User: These are the target, a bacterial carrier domain-containing protein, and an 89-residue minibinder designed against it.

Target: MNIDAFVLQFVQIFGEEQNNQALINASEDTRLFGEHLDSMGIVFLVTDLESQIFEEFGLDITLADERAMSQKTSPFRSVKTLASYVEILITESKAGK

Starting binder: PPRRRLRFLVTARRVDDPELARYDPDAYRVDVIRVHRLDAGGRVLTSRTFAADFTIREVRDLFRHLARKLAEGRAGPGAYLVEVRLRRQ

Predicted complex (target, then binder):
């Protein structure tokens, strides 16, 4: 399964649902938190993404708390950083963590 | 200062919650949102905590968003349990 493509497609569909032109036209370099999504936008994105990962992979993946990420380099900064983060979490889940 | 905690069950038939509407949006903020995704049997599938500075209007928008996602018919009935923490501004 290509996680990069999954996350990009998710972000584009999410953008369509939110009427967010930057996300509709997203690429891997498109910025997310801080540029095109505020804190509530991240709440929407995280809840939708966790549901989609569960539907697609049957995995109960915990994405990090938004507060911790906003104080440091956030995995929600861009499509690419989000995809890398999801891949790490899926890999860890399959390894029994 | 004490913080008020409220809990809301959000289903596909979500409507504006009268309890939240009793709080003046200019006098209160929400500083924690906790979202639990539930399956049809009430088992928690995921739980997430968001700590930031949110408005009451944003929380109502979240309820509508979650209700819409449930209504779009992902497999079977489900729900979200949403906990918010209000802070007087």
């Amino acid at each position: 399964m290509n996680i990069d493509a999954f996350v990009l497609q998710f972000v584009q569909i999410f953008g369509e649902e939110q009427n967010n032109q930057a996300l509709i036209n997203a690429s891997e370099d498109t910025r997310l938190f801080g540029e095109h999504l505020d804190s509530m936008g991240i709440v929407f994105l995280v809840t939708d993404l966790e549901s989609q990962i569960f539907e697609e992979f049957g995995l109960d993946i915990t994405l990090a708390d938004e507060r911790a990420m906003s104080q440091k380099t956030s995995p929600f900064r861009s499509v690419k950083t989000l995809a890398s983060y999801v891949e790490i979490l899926i890999t860890e889940s399959k390894a029994g963590k | 200062p004490p913080r008020r905690r409220l809990r809301f069950l959000v289903t596909a038939r979500r409507v504006d919650d009268p309890e939240l509407a009793r709080y003046d949006p200019d006098a209160y903020r929400v500083d924690v949102i906790r979202v639990h995704r539930l399956d049809a049997g009430g088992r928690v599938l995921t739980s997430r905590t968001f700590a930031a500075d949110f408005t009451i209007r944003e929380v109502r928008d979240l309820f509508r968003h979650l209700a819409r996602k449930l209504a779009e018919g992902r497999a079977g009935p489900g729900a979200y349990l949403v906990e918010v923490r209000l802070r007087r501004q």

Where do they meet?

Advisor: The site centres on the target's helical stretch from S39 to E55 and the loop after it. Target M40, V43, F44 and V46 form a hydrophobic patch, with acidic D38, D48, E50 and D60 around it. The binder faces this surface mainly with its third strand and second helix. Every structure and every effect on binding here is a computed prediction, not a measurement.

User: What about changing the binder's F to Y at position 54 and L to I at position 62?

Advisor: Loop residue F54 lies against target S39, M40 and V43, and helical L62 against V43 and F44. The pair is expected to reduce affinity. Y54 loses M40, while I62 picks it up. An added hydroxyl or a branch near the backbone may fit this patch less well, but the effects can't be separated.

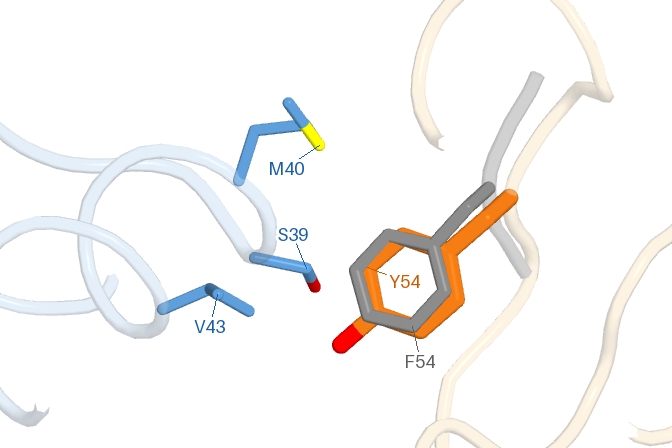
F to Y at position 54 beside target S39, M40 and V43, with the old side chain gray, the new one orange and target residues blue. Throughout, dashed lines are the polar contacts of just the one model drawn; the text goes by what most predictions agree on, which may be fewer bonds.

User: And R to V at position 37 with A to Y at position 52?

Advisor: R37, on the second strand, has no steady target contact here, and loop residue A52 only grazes target S39. The modelled interaction gets weaker. V37 makes no steady contact either, while Y52 reaches target F33, S39 and M69. The added packing leaves the decline unexplained.

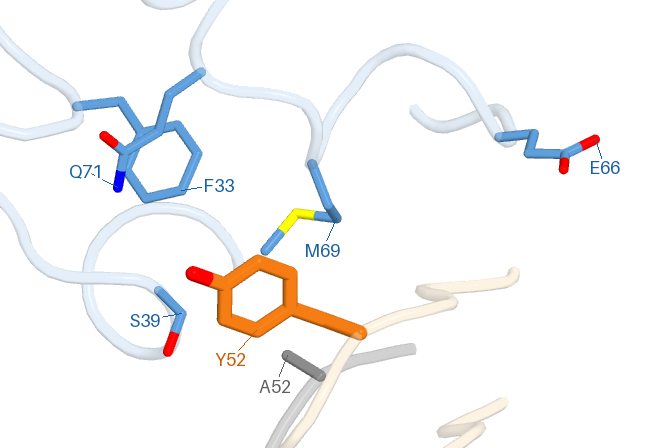
A to Y at position 52, with target F33, S39, E66, M69 and Q71.

User: How about F to E at position 50 and L to M at position 62?

Advisor: F50, on the third strand, rests on target V43 and V46, next to where L62 meets V43 and F44. Predicted affinity falls sharply, and the binder can no longer be placed reliably. Putting a charge against hydrophobic valines is a likely cost, though M62 may contribute.

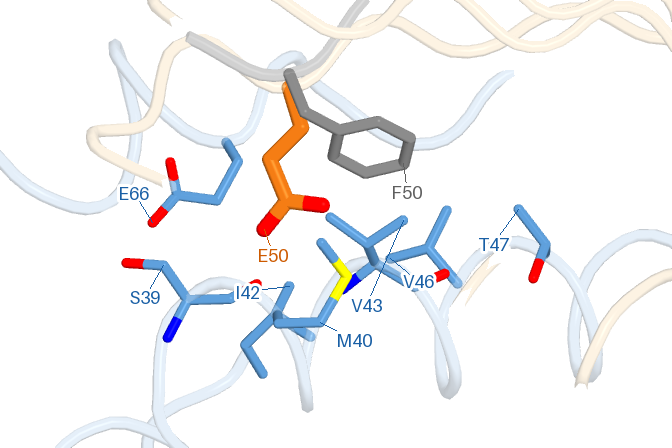
F to E at position 50, overlaid on the earlier pose, near target V43, V46 and their neighbours.

User: What does R to F at position 48 do alone?

Advisor: R48, also on the third strand, forms a salt bridge with target E50 and hydrogen bonds to T62 and the backbone of I61 and L63. Replacing it is expected to enhance affinity, so this becomes the best design so far. F48 packs against target V46, E50 and A64. Binder T46 now hydrogen bonds to E50, and binder L66 meets T47. Perhaps the long arginine hinders close seating despite its polar bonds.

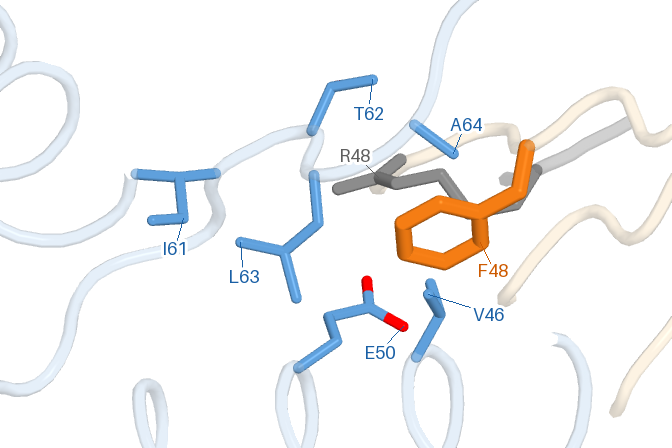
R to F at position 48, with target V46, E50 and I61 through A64.

User: With F48 in place, what about F to Y at position 54 and D to S at position 61?

Advisor: F54 covers target S39, M40 and V43, while helical D61 just brushes F44. This variant weakens the modelled interaction. The binder shifts, and Y54 hydrogen bonds to the M40 backbone but leaves S39 and V43. Binder F50 also loses V46. Both variants with Y54 fare worse, suggesting the hydroxyl is unwelcome, though neither tests it alone.

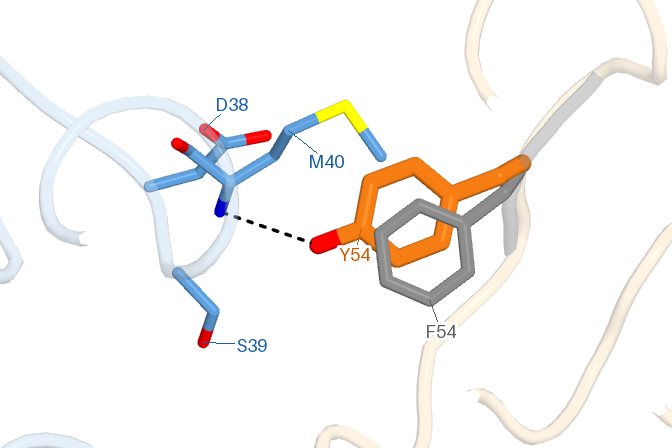
F to Y at position 54 near target D38, S39 and M40, with the old binder overlaid on the new pose.

User: And L to F at position 45 with R to E at position 74?

Advisor: L45, on the third strand, has slight contact with target D60, and loop residue R74 pairs with target E17. Expected affinity drops. F45 packs against D60, but E74 has no steady partner. Reversing a charge near an acidic residue could be responsible.

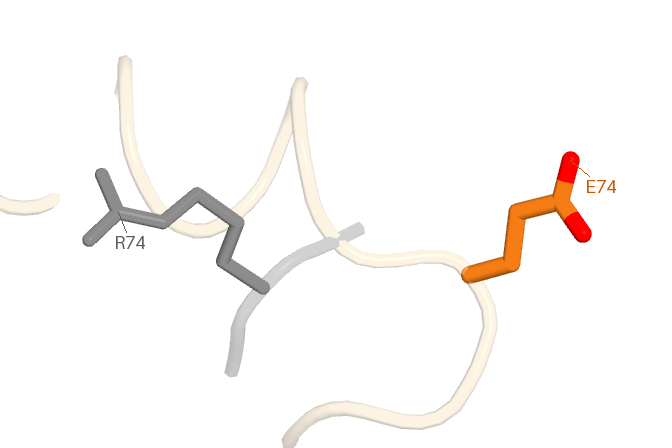
R to E at position 74, with the old binder overlaid on the new pose and no target residue near enough to draw.

User: What about L to I at position 62 and L to F at position 66?

Advisor: These leucines sit a helical turn apart, L62 on target V43 and F44, and L66 on T47. The modelled interaction gets much weaker, with no trustworthy placement of the binder. Both replacements are hydrophobic, so shape is the probable issue: the helix may not seat with a differently branched residue and a bulky ring.

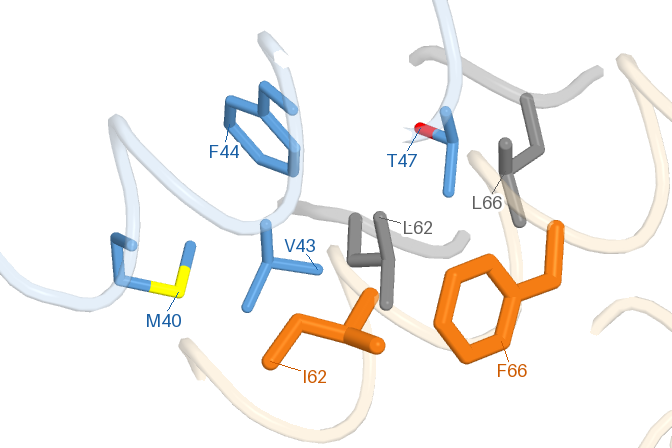
L to I at position 62 and L to F at position 66, with target M40, V43, F44 and T47.

User: How do E to R at position 58 and K to I at position 69 fare?

Advisor: Both are on the second helix. E58 touches target M40 and lies near the like-charged D38. K69 forms a salt bridge with D48 and hydrogen bonds to S51 and the T47 backbone. The changes are expected to reduce affinity. R58 gains a salt bridge with D38, but I69 only skims the lysine's partners, and the binder shifts. Losing those polar bonds may outweigh the better charge match.

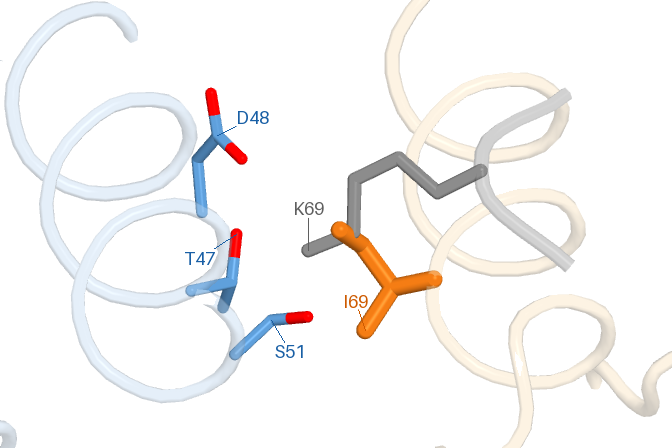
K to I at position 69, with target T47, D48 and S51.

User: And R to N at position 37 with A to I at position 51?

Advisor: In the best design so far, R37 forms a salt bridge with target D60, while A51, on the third strand, is marginally in contact with M69. A large loss of affinity is predicted. N37 merely grazes target S51, and I51 grazes E66. The lost bridge plausibly matters, though isoleucine's bulk could too.

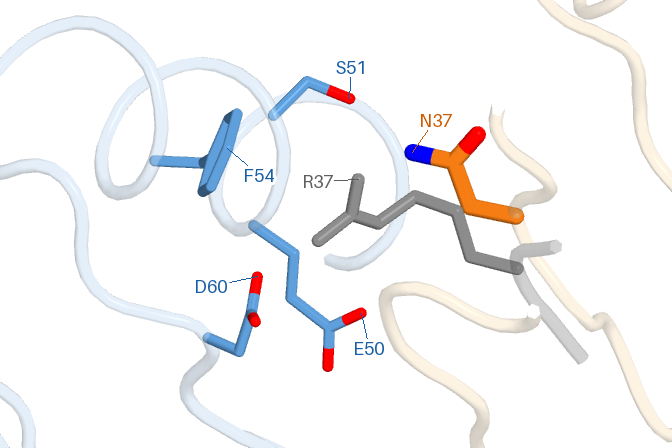
R to N at position 37, with target E50, S51, F54 and D60.

User: What about T to Y at position 46 and T to N at position 49?

Advisor: On the third strand, T46 hydrogen bonds to target E50 and packs against D60, while T49 lightly touches A64 and D65. The modelled interaction weakens greatly. N49 keeps the same light contacts, but Y46 bonds to target S51 instead, and the bridge from binder R37 to D60 disappears. Tyrosine may be too large for this spot.

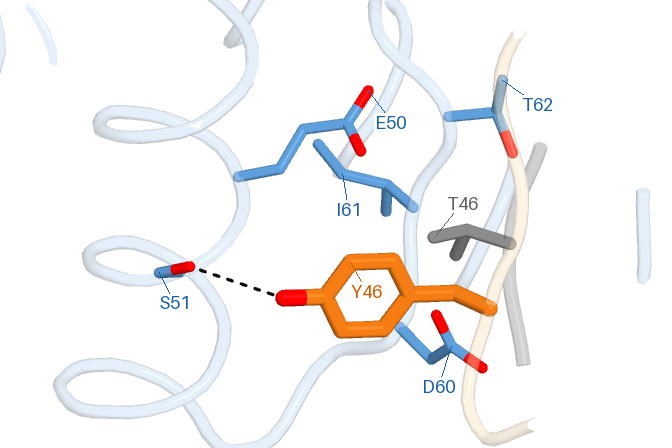
T to Y at position 46, with target E50, S51, D60, I61 and T62.

User: How about H to R at position 65 and L to V at position 66?

Advisor: Helical H65 lies against target F44 and hydrogen bonds to D48, and L66 rests on T47. Expected affinity is far lower. R65 keeps F44 but bonds to Q18 in place of D48, V66 has no steady contact, and R37 loses its bridge. Arginine may overshoot where valine falls short.

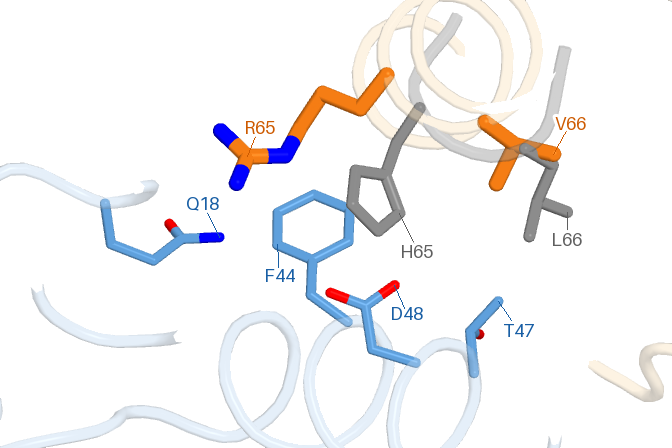
H to R at position 65 and L to V at position 66, with target Q18, F44, T47 and D48.

User: And I to L at position 33 with L to R at position 45?

Advisor: I33, on the second strand, scarcely reaches target M40, and L45 scarcely reaches D60. The modelled interaction gets stronger, making this the best design so far. L33 packs against target V43, R45 forms a salt bridge with D60, and binder L62 adds M40. Fuller coverage of the hydrophobic patch, the new charge pair, or both could account for it.

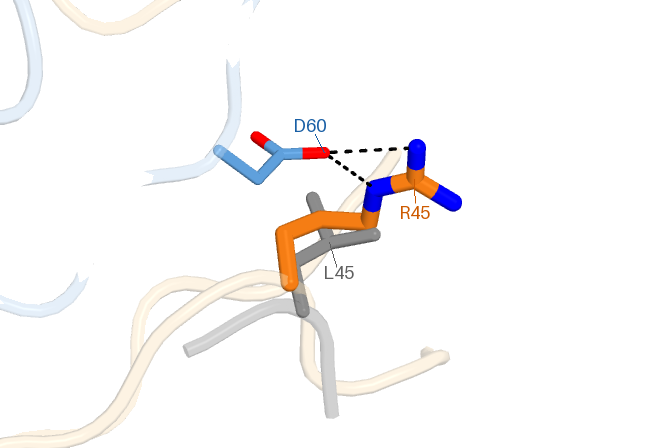
L to R at position 45, with target D60.

User: From there, what about R to L at position 45 and F to S at position 48?

Advisor: R45 has that bridge to target D60, and F48 lies against V46, T47, E50 and A64. This pair is expected to enhance affinity, and it becomes the best design so far. L45 still packs against D60, so its bridge appears dispensable. S48 hydrogen bonds to E50 and the backbone of L63 and A64, while binder V35 gains target T47 and binder T46 gains T62. A small polar residue may let the strand settle closer than either arginine or phenylalanine does.

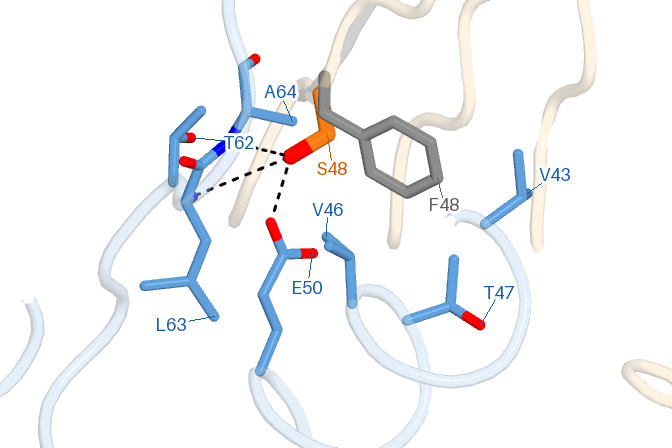
F to S at position 48, with target V43, V46, T47, E50, T62, L63 and A64.

User: What about D to Q at position 61 and R to K at position 74?

Advisor: D61 brushes target F44, and R74 now only brushes E55. Predicted affinity is essentially unchanged, so neither change is kept. Q61 stays marginal and K74 has no steady contact, as suits positions on the fringe of the interface.

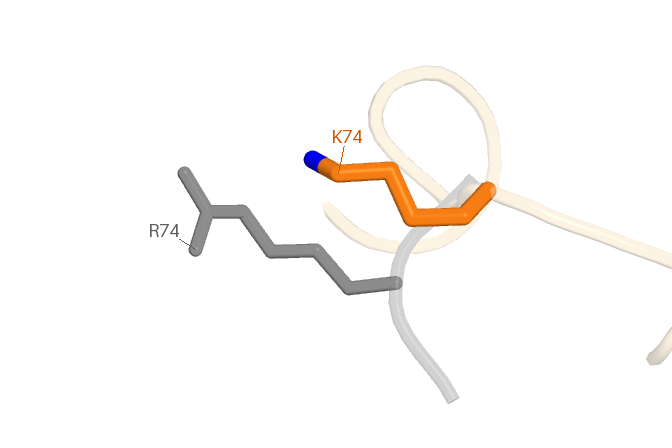
R to K at position 74, with the old binder overlaid on the new pose and no target residue within drawing range.

User: And L to A at position 45 with Y to W at position 80?

Advisor: L45 packs against target D60, and Y80, on the fourth strand, hydrogen bonds to S51. The modelled interaction holds about level, and the design stays as it is. A45 still touches D60, W80 packs against T47, and binder R37 gains target F54. New packing may offset the lost hydrogen bond.

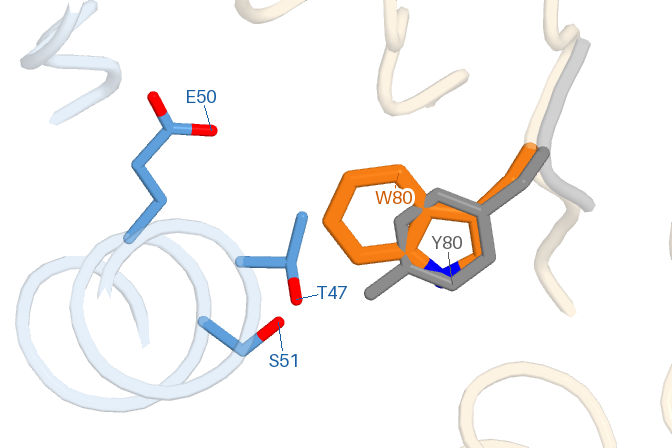
Y to W at position 80, with target T47, E50 and S51.

User: How about H to V at position 65 and Y to R at position 80?

Advisor: H65 contacts target F44 and D48, and Y80 bonds to S51. These changes are expected to reduce affinity substantially. V65 retains only F44, and R80 finds no steady partner. Binder V35 and L66 both leave target T47, and R37 loses its bridge to D60, although binder R4 gains one. Removing both hydrogen bonds probably unsettles the packing between them.

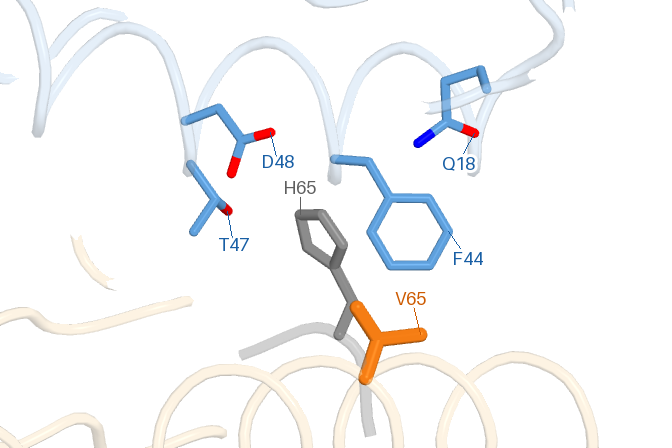
H to V at position 65, with target Q18, F44, T47 and D48.

User: And A to F at position 51 with H to L at position 65?

Advisor: A51 is just in reach of target M69, and H65 has its contacts with F44 and D48. The modelled interaction gets weaker. F51 packs against M69 and L65 keeps F44, but the D48 bond goes, as does the bond from binder S48 to the L63 backbone. Every replacement for H65 loses D48, which suggests that bond matters, though each comes with a second change.

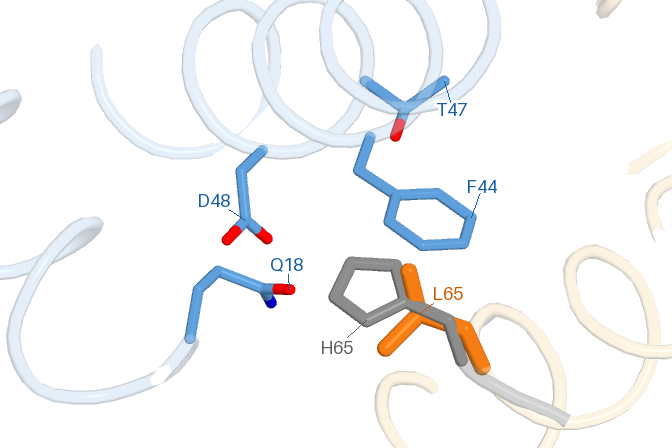
H to L at position 65, with target Q18, F44, T47 and D48.

User: Which design is best overall?

Advisor: The one carrying I to L at position 33 and R to S at position 48, with position 45 back at leucine. Its interface is confidently modelled, and its predicted affinity is far above that of the start.

Final binder: PPRRRLRFLVTARRVDDPELARYDPDAYRVDVLRVHRLDAGGRVLTSSTFAADFTIREVRDLFRHLARKLAEGRAGPGAYLVEVRLRRQ

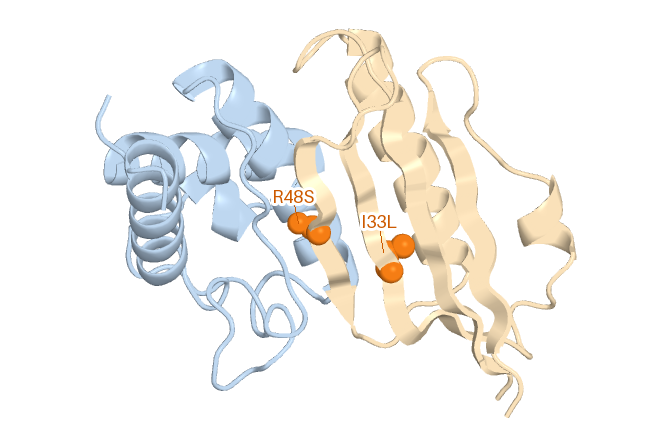
The whole final complex, with the target pale blue, the binder pale orange and side chains that differ from the start as orange spheres.

User: What does this target want from a binder?

Advisor: The predictions favor well-fitted hydrophobic side chains over target M40, V43, F44, V46 and T47: phenylalanine at binder positions 50 and 54, and leucine at 33, 62 and 66.

Along the target's loop, they favor small polar residues. Binder T46 and S48 both hydrogen bond to target E50, and binder residues 47 to 49 bond to target T62 through A64, largely through backbone atoms.

At the acidic rim, they favor binder R37 for target D60, H65 for D48, and K69 for E17 and D48. Binder positions 45, 61, 74 and 80 appear to tolerate some substitutions.

Since most changes come in pairs, the warnings are inferences: avoid charge or an added hydroxyl on the hydrophobic patch, bulk at binder positions 46 and 51, reshaping the helix leucines, and trading the bonds of H65 or K69 for hydrophobic contact alone.